The binder covers a largely helical surface of large ribosomal subunit protein bL17 from Corynebacterium, where leucine, isoleucine and proline side chains lie among lysines and arginines, with loops at the edges. The binder is a 69-residue minibinder with three helices. All structures and binding effects here, however plausible, are computed rather than measured.

Target: MPKPKKGPRLGGSASHQKKILSNLAAQLIEHGAIKTTDTKAKLLRPYVEKLITKAKAGTVADRRNVLKDVPNKEIVARLFNELAPKFEGREGGYTRIVKLENRKGDNAPMSQISLILEPTVSTEASRAARAAASKQVEETTEEN

Starting binder: DDDDLDADALFDRFAEEFLEYFKDNHGMDIEDFIDKIYANGGNDEELDKFMEEMMDFWDRFEKELENDQ

Structure prediction before any mutation:
């Protein structure tokens, strides 16, 4: 049923809310870090991390799905071509939220959400575990 | 005012209500939930379910705002 136009016109339809998250995600992908309210940062994190996961998989279907969410070809290209390779050693936790001082005008709680583009500790631990496993295999084979 | 319900302010209200709903429904903060998913290997299915739950909440939130008017 179409919504009546009585009362305040809500910019809060589900599609408008998705547009807010989409614009924030595009800004984060473009700049690598953005400052926003705590509440926006907390909702943006799972949204953008899902987009990054699709970009790591990198299929044509994934690119199309991300374009439905972020209809900006340049941002999507940056995500798939530049950023996704940098997340190769990471299985989630692609973003960091850091609490900032409240915004002075309205005392709004603020956070910075940023992309984590450095090698992970789990990648280093995985390499160390693989090296240790290879060493153990060598020790067991020297009996022959 | 004709612009009483600024899209940005409405999104903040939605976000606050959803975060409280999520904590009550799942027993943990959204950040803890996401960290748990990634500790288990980054399950896309669980993230998809989260996105669907958020979308369903948006629809219900919108209906409640209309009824409160």
């Amino acid at each position: 049923m179409p919504k009546p136009k009585k009362g305040p016109r809500l910019g809060g339809s589900a599609s408008h809310q998705k547009k807010i998250l989409s614009n924030l995600a595009a800004q984060l992908i473009e700049h690598g870090a953005i400052k926003t309210t705590d509440t926006k940062a907390k909702l943006l994190r799972p949204y953008v991390e899902k987009l990054i996961t699709k970009a790591k998989a990198g299929t044509v279907a994934d690119r199309r799905n991300v374009l439905k969410d972020v209809p900006n070809k340049e941002i999507v290209a940056r995500l798939f071509n530049e950023l996704a390779p940098k997340f190769e050693g990471r299985e989630g936790g692609y973003t960091r939220i850091v609490k900032l001082e409240n915004r002075k005008g309205d005392n709004a709680p603020m956070s910075q959400i940023s992309l984590i583009l450095e090698p992970t500790v789990s990648t280093e631990a995985s390499r160390a575990a693989r090296a240790a496993a290879s060493k153990q295999v060598e020790e067991t084979t020297e009996e022959n | 005012d004709d612009d009483d319900l600024d899209a940005d302010a409405l999104f903040d209200r939605f976000a606050e209500e959803f975060l409280e709903y999520f904590k009550d429904n799942h027993g943990m903060d959204i950040e803890d939930f996401i960290d748990k998913i990634y500790a288990n290997g980054g399950n896309d299915e669980e993230l998809d379910k989260f996105m669907e739950e958020m979308m369903d909440f948006w629809d219900r939130f919108e209906k409640e705002l209309e009824n409160d008017q």

Each candidate is compared with the parent, the best design so far. Residues belong to the binder unless marked as the target's.

## Candidate 1: L10I, L19Q, D35R

Modeling suggests that with L10I, L19Q and D35R the binder loses affinity. No reliable pose emerges. In the parent, L10 grazes target Q17, L19 rests on target T39 and K42, and D35 forms a salt bridge with target R45. Arginine could repel R45 and glutamine makes a hydrophobic contact polar, but neither effect is isolated.

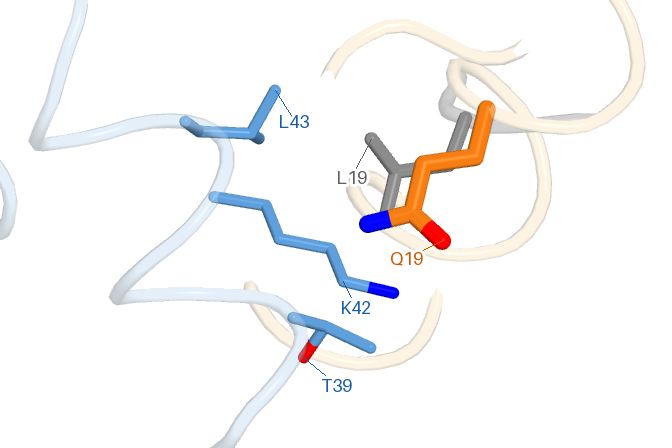
L19Q beside target T39, K42 and L43, with the old side chain gray, the new one orange and target residues blue. Here and below, any dashes link polar atoms that lie close in one sampled model; the text goes by what most predictions agree on, which may be fewer bonds.

## Candidate 2: F18I

The F18I variant is predicted to bind less tightly than the parent. F18, in helix 1, lies against target L43, and with isoleucine the complex cannot be placed confidently. The smaller, branched side chain probably cannot fill the ring's space.

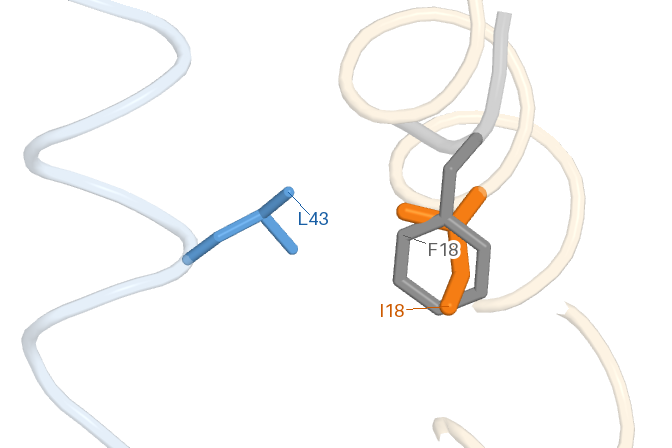
F18I beside target L43.

## Candidate 3: I30W, E66Q

Following I30W and E66Q, the binder is expected to bind about as strongly as before. In helix 2, W30 turns glancing contacts with target K42, L43 and P46 into packing and hydrogen-bonds to the K42 backbone. Q66 loses a faint contact with target L10. The added contacts bring no evident gain, and the parent stays.

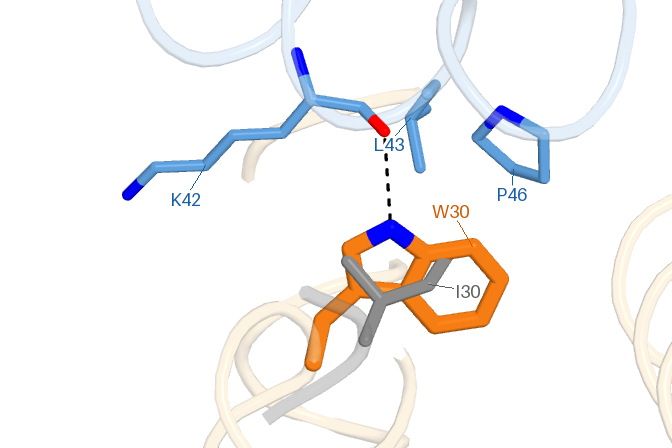
I30W beside target K42, L43 and P46.

## Candidate 4: L10I

For L10I alone, predicted affinity is similar to the parent's. Leucine only brushes target Q17 and isoleucine makes no lasting contact, so little seems at stake. The mutation is not kept, but this points to L19Q or D35R as the problem in candidate 1.

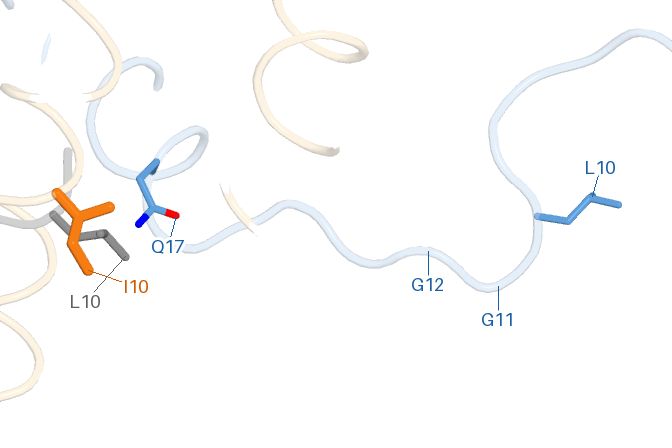
L10I near target L10, G11, G12 and Q17.

## Candidate 5: A15I, Y38F, M54Q

Computationally, the binder carrying A15I, Y38F and M54Q compares unfavorably with the parent. It has no dependable pose. A15 sits against target T39 and L43, where isoleucine may be too bulky. Y38F removes the hydroxyl that bonds to target E49, and M54Q puts a polar group against target L43. Any of these could be responsible.

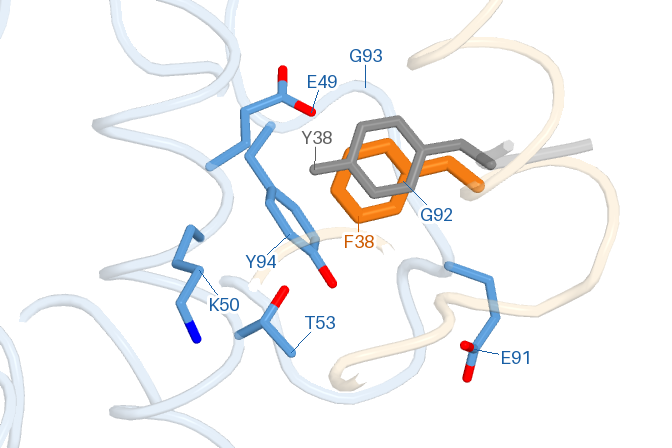
Y38F near target E49, G92 and Y94.

## Candidate 6: L5M, L10R, F18L, M55A

Together, L5M, L10R, F18L and M55A disfavor binding in the model. The pose becomes uncertain. L5 and L10 had only marginal contacts, while M55 lay against target K18. Losing the F18 ring beside target L43 echoes candidate 2, although the other mutations may contribute.

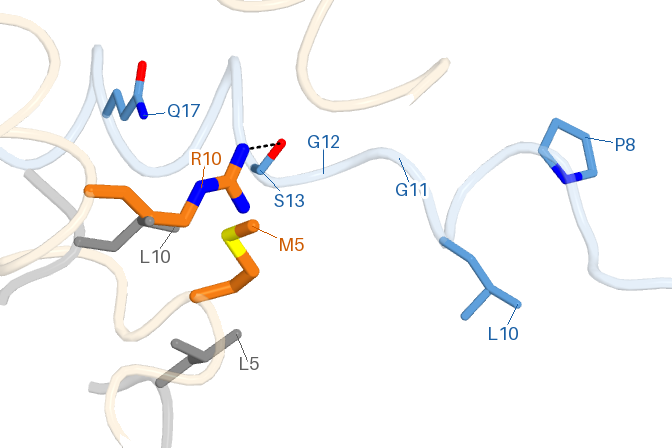
L10R and L5M near target P8, L10 and Q17.

## Candidate 7: M55I, L65Y

Modeling suggests that with M55I and L65Y the binder retains its affinity. In helix 3, I55 gives up the contact with target K18, while Y65 leans on target L10 as leucine did. The K18 contact seems dispensable, and the parent is unchanged.

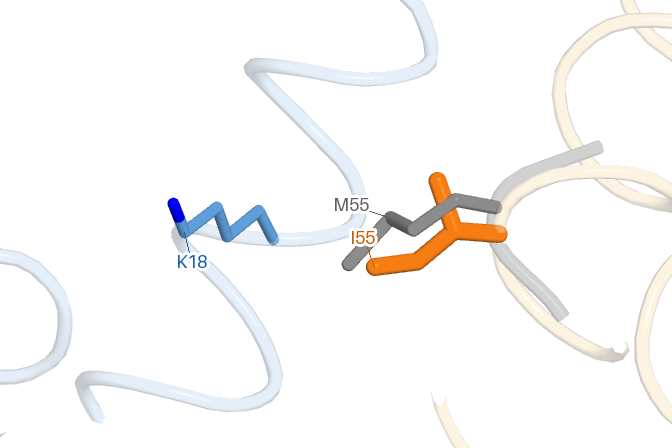
M55I near target K18.

## Candidate 8: D12E

The D12E variant is predicted to bind more tightly than the parent. Glutamate keeps aspartate's hydrogen bonds to target T37 and T39 and its salt bridge with target K40, and now also packs against T37. The extra methylene may ease the fit in helix 1. This becomes the parent.

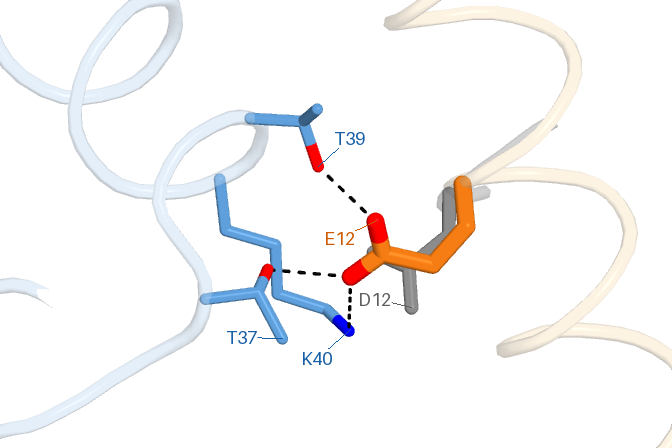
D12E beside target T37, T39 and K40.

## Candidate 9: L10I, E66A

Following L10I and E66A, modeled binding is about as strong as before. Position 10 now lies against target L10 with either side chain. A66 drops a slight contact with target R9, and E62 picks up target G12. These peripheral changes are not kept.

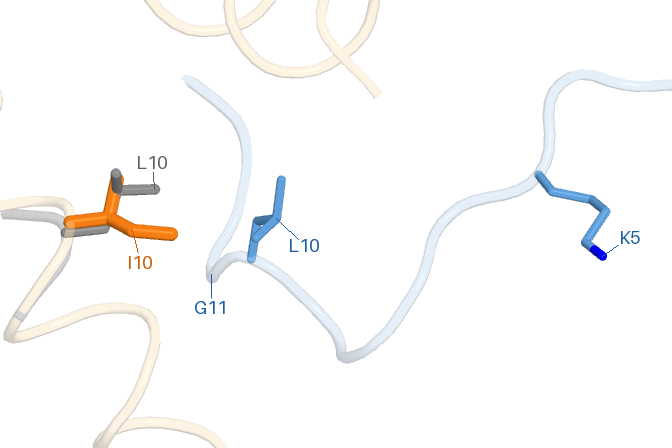
L10I near target K5, L10 and G11.

## Candidate 10: A7W, M55R

For A7W with M55R, predicted affinity is higher than the parent's. W7 keeps alanine's packing on target H16 and adds a hydrogen bond to it. R55 leaves target K18 and only skims target A14 and Q17. Elsewhere, W58 gains a hydrogen bond to target S13, while D44 loses target T53. The large indole is the likelier contributor, but the mutations are untested separately, and both carry forward.

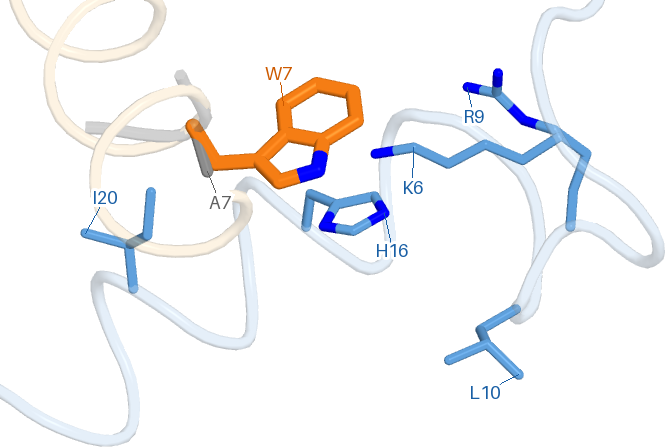
A7W near target R9, L10, H16 and I20.

## Candidate 11: E12L, F50V

Computationally, the binder carrying E12L and F50V binds comparably to the parent. L12 loses the polar bonds to target T37, T39 and K40, and V50 no longer reaches target P46. A new salt bridge from D29 to target K42 and packing of M51 on P46 may compensate. Those polar bonds thus appear nonessential, though the parent stays.

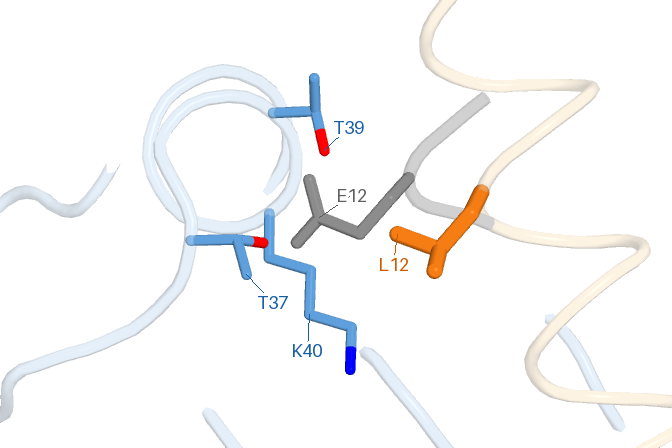
E12L beside target T37, T39 and K40.

## Candidate 12: D2L, L10I, E62M, K63V

Together, D2L, L10I, E62M and K63V favor binding in the model. L2, in the N-terminal loop, gains contact with target L10. M62 gives up a salt bridge with target R9 and a hydrogen bond to target S13, and lies against target L10 and S13. I10 and V63 make no steady contact. Hydrophobic cover for the target's leucine may explain the gain, and all four are kept.

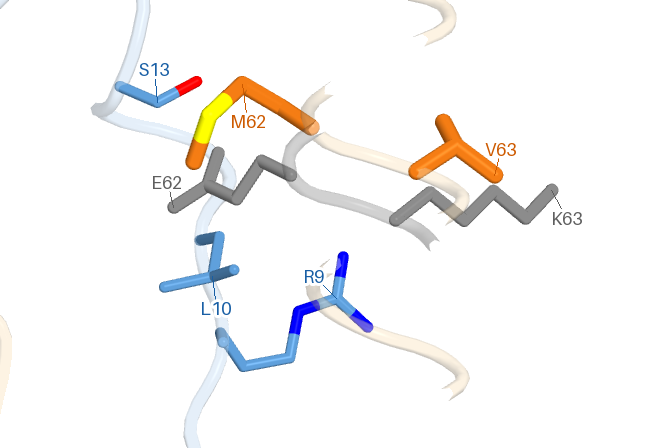
E62M and K63V near target R9, L10 and S13.

## Candidate 13: D6E, M51L

Modeling suggests that with D6E and M51L the binder gains affinity. Position 6 stays clear of the target. M51 touches only target Y47 in this parent, whereas L51 also reaches target K50. Leucine may fit there more snugly, or glutamate may steady helix 1. Both join the parent.

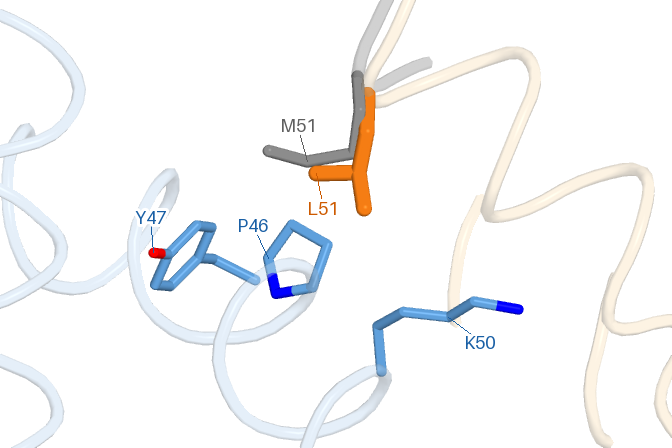
M51L near target P46, Y47 and K50.

## Candidate 14: D1P, D32E, N43V

The variant with D1P, D32E and N43V is predicted to bind more tightly than the parent. Only V43 reaches the target, grazing its T53. D44 gains a backbone hydrogen bond with target K50 and L47 meets target E49, while E31 and D35 lose their salt bridges with target R45. The mutated residues' own contacts do not explain the gain. All three carry forward.

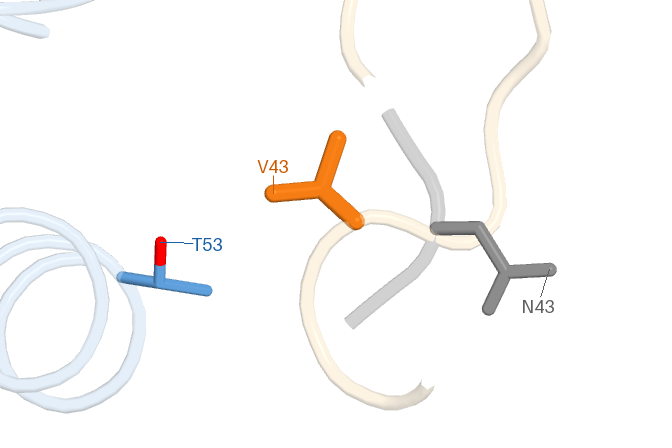
N43V near target T53, with the old binder laid onto the new pose.

## Candidate 15: Y38V, L47M, V63M

Following Y38V, L47M and V63M, the binder is expected to bind more weakly. V38 touches target G92 and G93 but loses tyrosine's hydrogen bond to target E49 and its packing on E49 and target Y94. M47 also loses E49, and M63 just brushes target K6. Thinner contact around E49 is a plausible cause. The parent stays.

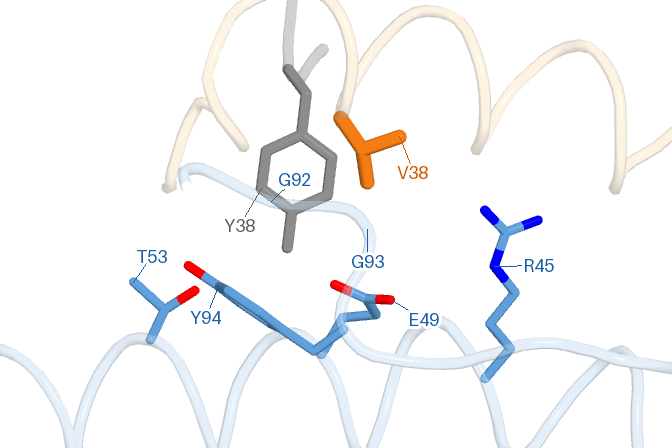
Y38V near target E49, G92, G93 and Y94.

## Candidate 16: W7G, E16A, F22Y, Y38W

For W7G, E16A, F22Y and Y38W, predicted affinity is lower than the parent's. G7 abandons target S13 and H16. W38 still hydrogen-bonds to target E49, with its packing shifted toward target E91, and positions 16 and 22 remain marginal or out of contact. Losing the W7 indole is the clearest suspect, though unproven. None is kept.

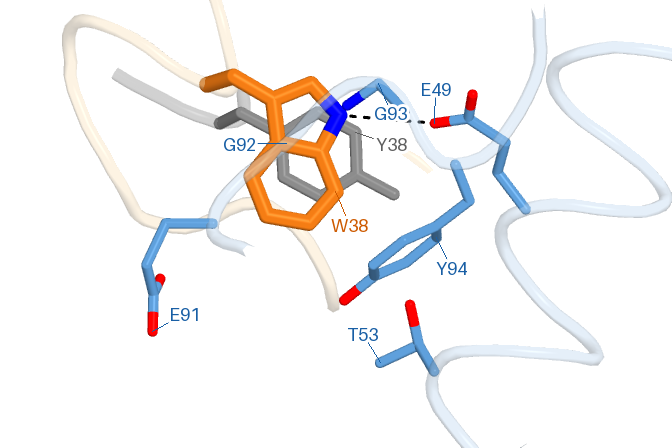
Y38W near target E49, E91, G92 and Y94.

## Candidate 17: F11G, Y38F

Computationally, the binder carrying F11G and Y38F compares very unfavorably with the parent. F11 nestles among target Q17, I20, L21, K40 and L43, whereas glycine scarcely touches I20 and K40 and may loosen helix 1. The bonds from W7 to target H16 and from E12 to target K40 also vanish. F38 keeps its packing but loses the hydrogen bond to target E49. The cavity at position 11 probably dominates, although the mutations are not separated.

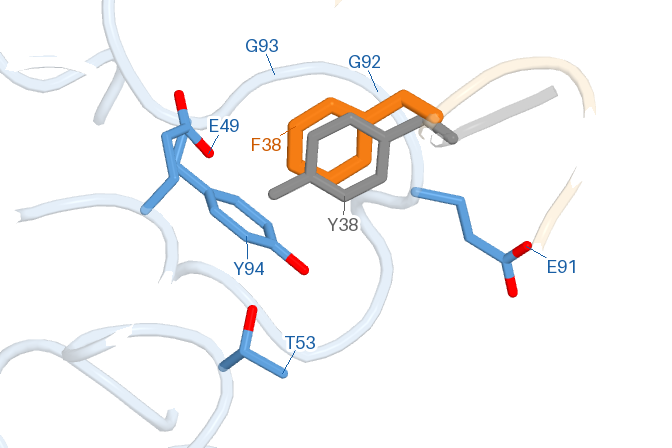
Y38F near target E49, G92, G93 and Y94.

## What the target wants

The best design is candidate 14, predicted to bind far better than the start, with a confidently modeled interface. It carries D1P, D2L, D6E, A7W, L10I, D12E, D32E, N43V, M51L, M55R, E62M and K63V.

Final binder: PLDDLEWDAIFERFAEEFLEYFKDNHGMDIEEFIDKIYANGGVDEELDKFLEEMRDFWDRFMVELENDQ

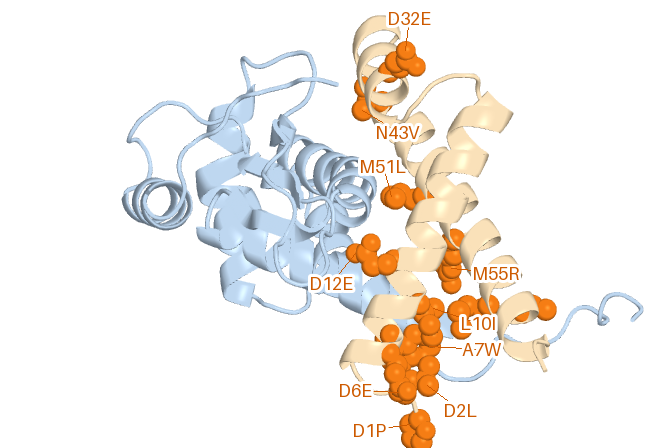
The final complex, with the target pale blue, the binder pale orange and side chains that differ from the start as orange spheres.

The predictions favor a hydrophobic center over target L43, built from aromatic F11, F14 and F18, small A15, and L19 and M54. Around it they favor tryptophan at 7 against target H16, glutamate over aspartate at 12, tyrosine at 38 beside target E49, leucines at 47 and 51 along target K50, and hydrophobic residues toward target L10. Acidic D8, D44, D48 and D59 pair with target K40, K50 and R9, though some other salt bridges are lost as designs improve.

The predictions argue against replacing the F18 ring with an aliphatic side chain. Less directly, because these changes come in groups, they discourage glycine at 7 or 11, polar residues at 19 or 54, bulk at 15, positive charge at 35 and replacement of Y38.